A minibinder for UDP-N-acetylglucosamine kinase

The starting design was a three-helix minibinder of 67 residues that lay against its target, UDP-N-acetylglucosamine kinase, mainly along its third helix.

Starting design: MYEEFMKEVDELVKKLKEVEKKGDKEELEKILEEFQKLLKKIIRDHHHSRLISIVNEQILYIQILLE

Target: MKTFHELQEGVYDPNIFKAFFLAGGPGSGKSYVARKTTGGTGLKSVNSDEAFELLLKRAGLSLKMPPEETEPRDVVRGKAKRITAGMKANYLEGRLGLIIDGTGRDVDKILAQKAGLEELGYDTYMIFVNTSLDVALKRNADRPRRVAEPIVVKSWKDVQANIGKFSNMFRAGFIVIDNNNAGEDVFSDVWKRVKGLLRKKVQNTRALNWMAAELARKKR

In silico complex, binder last:
Amino acid sequence: MKTFHELQEGVYDPNIFKAFFLAGGPGSGKSYVARKTTGGTGLKSVNSDEAFELLLKRAGLSLKMPPEETEPRDVVRGKAKRITAGMKANYLEGRLGLIIDGTGRDVDKILAQKAGLEELGYDTYMIFVNTSLDVALKRNADRPRRVAEPIVVKSWKDVQANIGKFSNMFRAGFIVIDNNNAGEDVFSDVWKRVKGLLRKKVQNTRALNWMAAELARKKR
Amino acid sequence: MYEEFMKEVDELVKKLKEVEKKGDKEELEKILEEFQKLLKKIIRDHHHSRLISIVNEQILYIQILLE
């Protein structure tokens, strides 16, 4: 038998109105860190990569992304982004808890996304995965599919230049992880902090008004 | 209501498997609409977020098939 809370999710969902941005450049280990710090929470992640790879396969295009296939590949990328944007919109309609995955190079994009979520009533946070340039280059070189080193360096510089801006944007909701030599205790501490943020009561007036309206609608 | 929605999800998944074998695009578009309608019902009733994820993933899959 389901517990009382499992049967009455919706506005009682502990993740409702919570959104976590992820930031980290190539070689940062962001995917691993995300799994260790947000795994098992029930937060919904929407990423176009899986849809993109499936659509590439269906179109007969190479996953190696050769330059001669750029035009049809860009068409496929657009399709993948459109489909996954629809998936995200469905999660947003229910005000479900989200993970918003990105590198952190584009501050204006993150600011616009944060503002849009806050307009809906979300509380927003960021997990910034920080590494030294040397570690980022070494991890990138050790991968089976490497990003070119000048691109790693440029991305790293762009992301590093944004740390202060993100700290100001997210304030107390800004979490930095040093992933140069992080142990399991660091990931466990951040995971506990994420769980604590998820357990915080929704206080945003827009969210409270939405929840009250939804509860009133259900009673009718 | 959870069990009622799970039953509806299971029935639509069975229909999808049959339609997918035939490869009929019109039938795929039809079942996509059924999944979308079901998802709106589940979201409206604020049921378990896992149900929302299950249906949303089926919608994504069908949309990929239709591209």

On that helix, Ile52 met the target's Tyr91 and Leu96, Asn56 hydrogen-bonded to target Asn90 and the Met87 backbone, and Ile64 nestled against target Ala51, Leu54 and Leu55. The binder's terminal Glu67 formed salt bridges with target Lys79 and Arg82, while Leu39 and Ile43 of its second helix rested on target Asn90 and Glu93. All structures and effects described here came from computation, not experiment.

1. Alanine in place of Leu60, on the binder's third helix, came out ahead in the prediction. Leucine had leaned on target Ile83 and Met87, whereas alanine reached only Met87. The smaller side chain may have let the helix settle more comfortably. This candidate became the parent sequence.

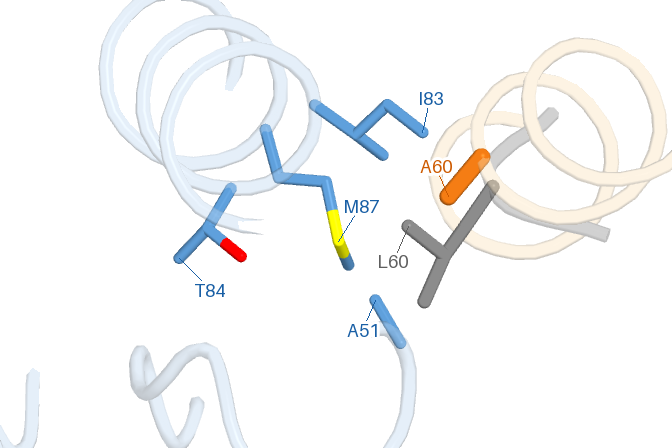
Alanine (orange) in place of Leu60 (gray), with target residues including Ile83 and Met87 in blue. The close-ups each come from a single predicted structure, whose polar contacts are dashed; the text follows the consensus of the predictions, so the two can differ.

2. Glutamate in place of Ser53, threonine in place of Asn56, glutamate in place of Ala60 and arginine in place of Glu67 had a strongly negative predicted effect. The old residues had touched the target from Lys44 across Met87 to Lys79. The candidate could not be placed reliably, so there were no new contacts to explain the result.

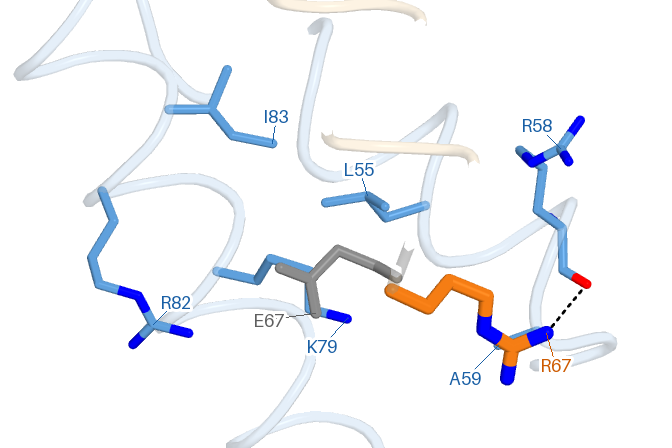
Arginine in place of Glu67, with target Leu55, Lys79 and Arg82.

3. With asparagine in place of Arg50, the prediction was essentially unchanged. Either side chain, early in the third helix, only grazed target Lys44, and the parent sequence stood.

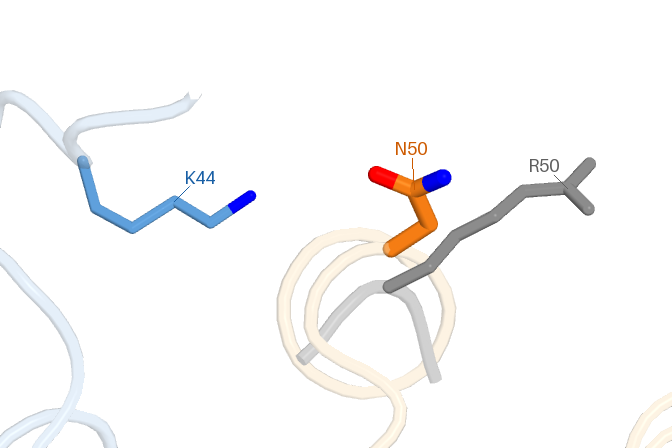
Asparagine in place of Arg50, with target Lys44.

4. Glutamine in place of Arg50 came out level and was not kept. It brushed target Glu9 as well as Lys44, but such faint contacts apparently mattered little.

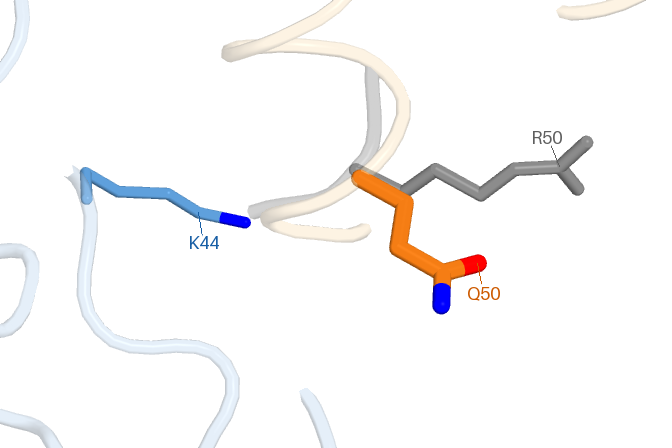
Glutamine in place of Arg50, with target Lys44.

5. For glutamate in place of Ser49, the predicted effect was neutral. This third-helix position still met target Leu96, and added contact with Asp13 and a salt bridge to Lys44. The acidic Asp13 may have offset that attraction. Serine stayed.

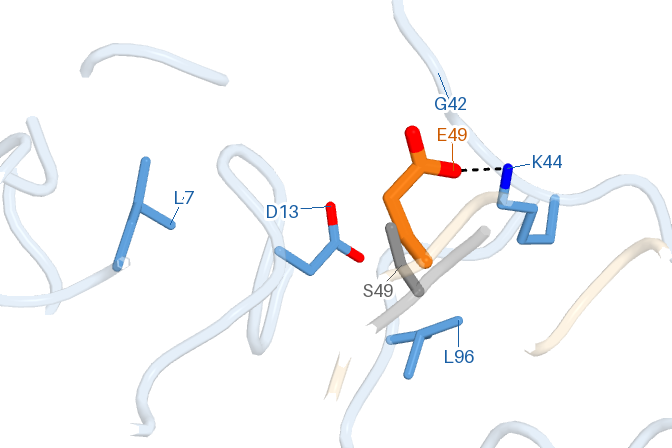
Glutamate in place of Ser49, with target Asp13, Lys44 and Leu96.

6. Proline in place of Glu57 came out behind in the prediction. Glutamate had skimmed target Met87 and Tyr91. Proline pressed on Met87, but the binder's Ser53 and Ala60 lost touch with target Tyr91 and Met87, respectively. Lacking a backbone amide hydrogen, proline probably distorted the third helix.

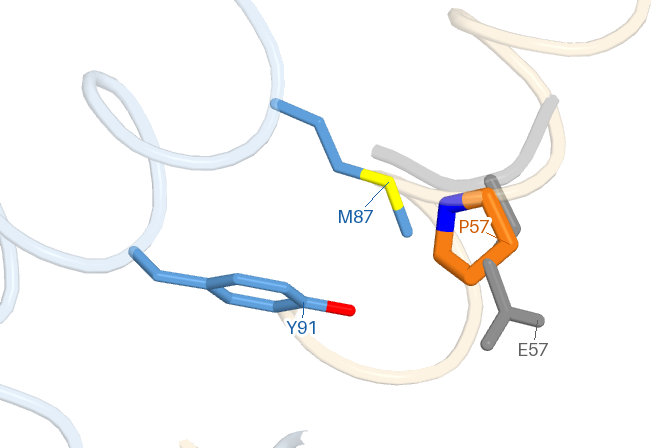
Proline in place of Glu57, with target Met87 and Tyr91.

7. Valine in place of Leu65 left the prediction about even and was set aside. Near the third helix's end, both residues hydrogen-bonded to target Arg58 through their backbone, which may explain the tolerance. Valine's extra packing on that arginine brought no evident benefit.

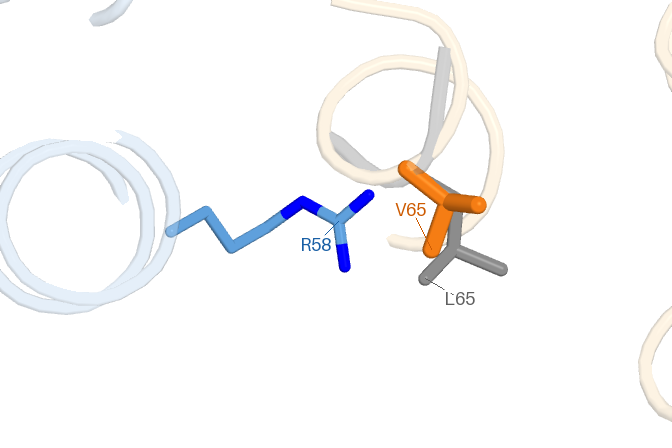
Valine in place of Leu65, with target Arg58.

8. A candidate with isoleucine in place of Leu39, aspartate in place of Asn56, serine in place of Glu57 and tyrosine in place of Gln63 came out far behind in the prediction. Positions 39 and 63 kept their partners, target Asn90 and Ile83, and position 57 remained marginal. Aspartate held the hydrogen bond to target Asn90 but not the one to the Met87 backbone. A charge against that methionine may have been costly, though no substitution was tested alone.

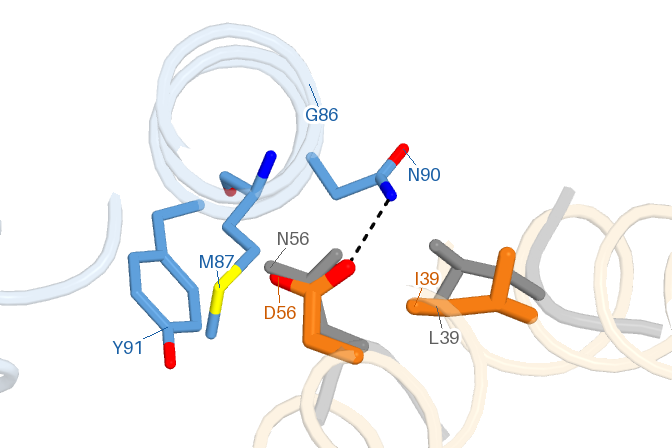
Aspartate in place of Asn56 and isoleucine in place of Leu39, with target Met87, Asn90 and Tyr91.

9. The predicted effect of aspartate in place of Asn56, isoleucine in place of Ala60, glutamate in place of Gln63 and leucine in place of Ile64 was strongly negative. Aspartate hydrogen-bonded to target Tyr91 instead of Asn90, isoleucine reached target Ile83, and leucine lost target Ala51 and the hydrogen bond to Arg58. The binder shifted, giving up contacts with target Glu93, Leu96 and Lys44. Together, the substitutions seemed to unseat the helix.

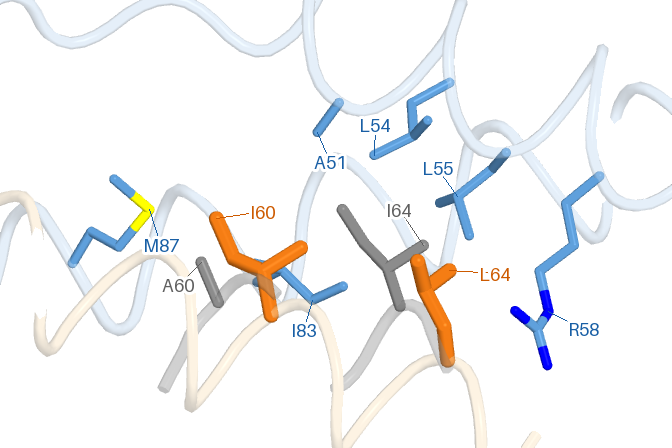
Leucine in place of Ile64 and isoleucine in place of Ala60, with target Leu54, Leu55, Ile83 and Met87.

10. Valine in place of Tyr2 made no real difference to the prediction and was not adopted. Tyrosine had rested on target Phe4, while valine found no lasting partner, suggesting that this first-helix contact was dispensable.

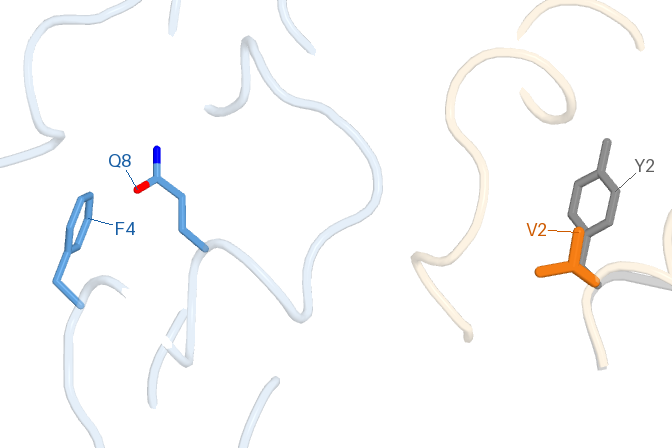
Valine in place of Tyr2, with target Phe4 and Gln8.

11. Arginine in place of Lys40, glutamine in place of Glu57, leucine in place of Ile64 and arginine in place of Glu67 put the candidate far behind in the prediction. Positions 40 and 57 had little or no contact either way. Leucine lost target Ala51, Leu54 and Arg58 while gaining Ile83, and position 67 traded its salt bridge with target Lys79 for a backbone hydrogen bond. Either change could have contributed.

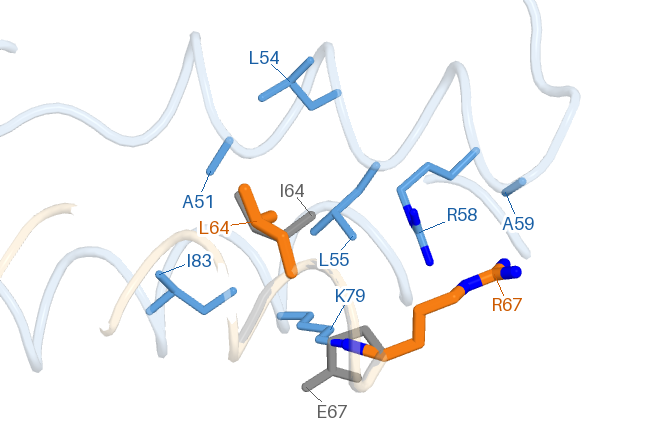
Leucine in place of Ile64 and arginine in place of Glu67, with target Ala51, Leu55 and Lys79.

12. With arginine in place of His46, alanine in place of Ile52, serine in place of Ala60 and lysine in place of Leu65, the predicted effect was sharply negative. The arginine, in a loop, gained contacts with target Gly10 and Trp210, and lysine kept the backbone bond to target Arg58. But position 52 now scarcely reached target Tyr91 and Leu96, and position 60 only brushed target Ile83 and Met87. Thinner hydrophobic packing was a plausible cause.

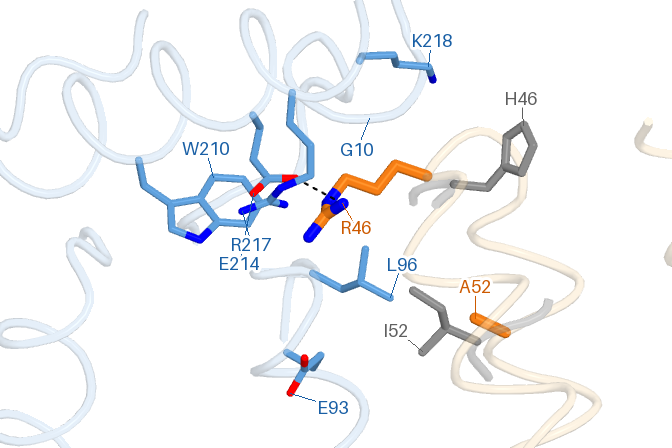
Arginine in place of His46 and alanine in place of Ile52, with target Gly10, Leu96 and Trp210.

13. Asparagine in place of Lys40, tryptophan in place of Asn56, methionine in place of Glu57 and isoleucine in place of Glu67 came out far behind in the prediction. The binder sat differently: tryptophan lay on target Thr3 and Phe4, methionine took up the surface around target Met87, and the terminal salt bridge vanished. Tryptophan may have been too bulky for the original site.

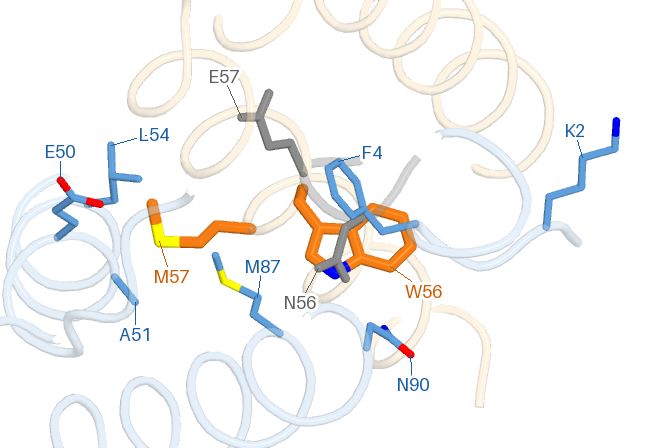
Tryptophan in place of Asn56 and methionine in place of Glu57, with target Phe4, Ala51 and Met87.

14. Combining leucine in place of Lys40, lysine in place of Arg44, aspartate in place of Glu57 and lysine in place of Glu67 had a large negative predicted effect. Contacts at the first three positions were unchanged. Position 67 lost its salt bridge to target Lys79, and binder Asn56 stopped packing against target Asn90. The charge reversal was a likely contributor, although it was not isolated.

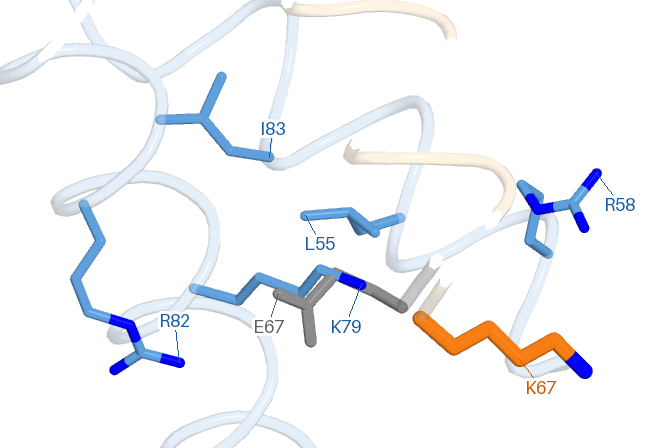
Lysine in place of Glu67, with target Leu55, Lys79 and Arg82.

15. Phenylalanine in place of Ile43, glutamate in place of Asp45, asparagine in place of His47 and threonine in place of Asn56 had a positive predicted effect. On the second helix, phenylalanine kept target Glu93, reached Asn90 and added a backbone hydrogen bond to Arg217, while position 45 stayed peripheral. The loop asparagine gave up histidine's hydrogen bonds to target Gly10 and Lys218. Threonine retained its packing and the bond to target Asn90, though not the one to the Met87 backbone. The broader aromatic contact may have outweighed these losses, but no single substitution could be credited. All four entered the parent sequence.

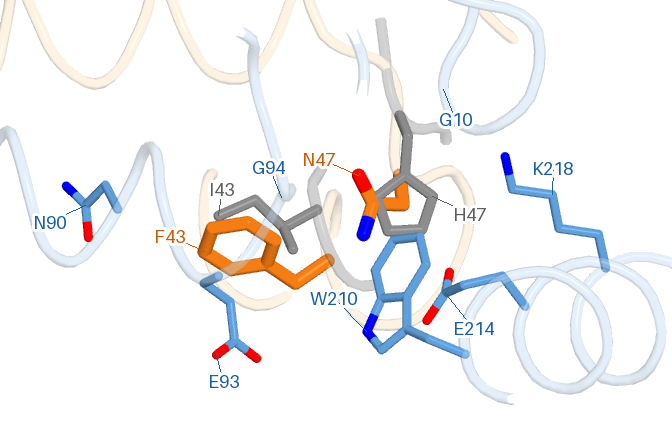
Asparagine in place of His47 and phenylalanine in place of Ile43, with target Gly10, Asn90 and Glu93.

16. Methionine in place of Phe43, tyrosine in place of Ser49, isoleucine in place of Ala60 and lysine in place of Glu67 came out far behind the new parent sequence in the prediction. Methionine lost the backbone bond to target Arg217, tyrosine the hydrogen bond to target Asp13, and lysine the salt bridge to target Lys79. Isoleucine restored bulk against target Ile83. The cost may have been shared among them.

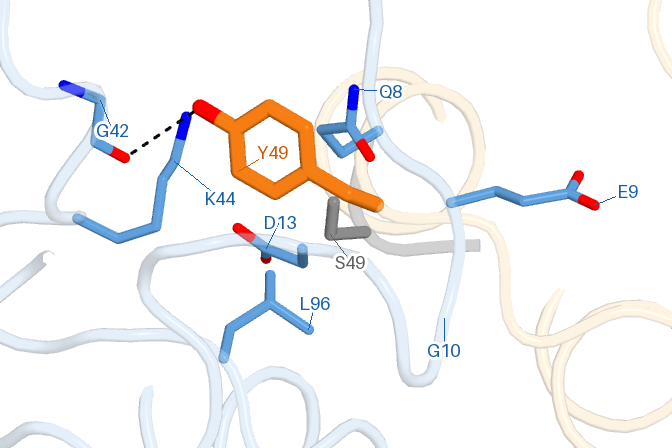
Tyrosine in place of Ser49, with target Asp13, Lys44 and Leu96.

17. Alanine in place of Glu57 was neutral in the prediction and was not kept. In this parent sequence, glutamate formed a salt bridge with target Lys44. Alanine made no steady contact, and binder Ser49 and Ser53 lost interactions too, while binder Phe43 gained target Gly94. The contacts did not clearly explain why so little changed.

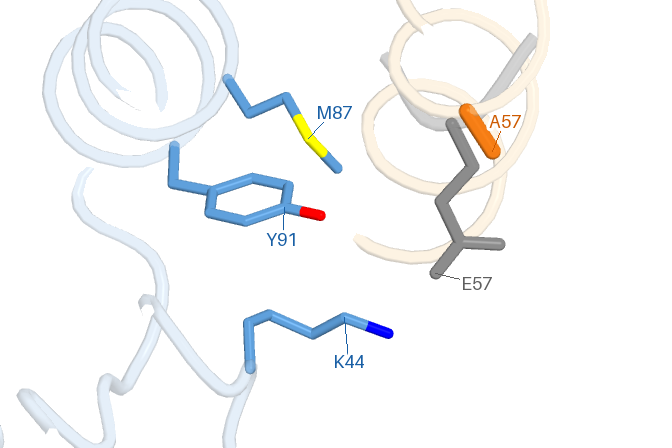
Alanine in place of Glu57, with target Lys44, Met87 and Tyr91.

The best design was candidate 15, which carried Phe43, Glu45, Asn47, Thr56 and Ala60. It came out ahead of the starting design in the prediction, with a confidently modelled interface.

Final design: MYEEFMKEVDELVKKLKEVEKKGDKEELEKILEEFQKLLKKIFREHNHSRLISIVTEQIAYIQILLE

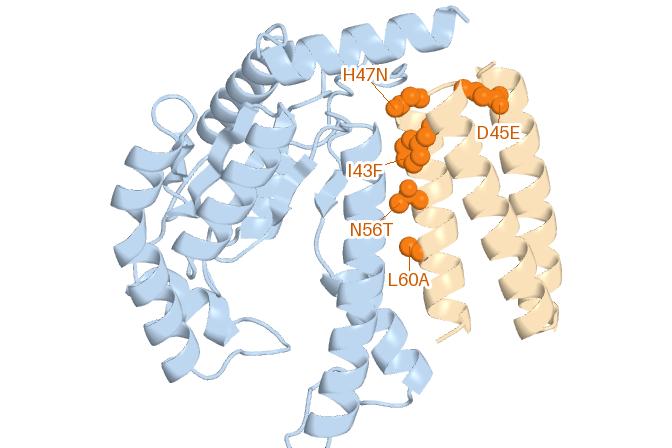
The final complex, with the target pale blue, the binder pale orange and the substituted side chains as orange spheres.

The predictions favored a third helix lying close along the target's hydrophobic surface. The clearest evidence was for a small alanine at binder position 60, facing target Met87. Grouped substitutions suggested keeping isoleucine at 52 against target Leu96, isoleucine at 64 against target Ala51, Leu54 and Leu55, and a compact, neutral polar residue at 56 to bond with target Asn90. They also pointed to an acidic residue at 67 for target Lys79, and possibly an aromatic one at 43, over target Asn90 and Glu93.

Binder positions 2, 49, 50 and 65 tolerated the single substitutions tried, and 57 accepted alanine but not proline. The predictions also disfavored, though only in combinations, a positive charge at 67, aspartate or tryptophan at 56, leucine at 64, alanine at 52, and isoleucine or polar residues at 60.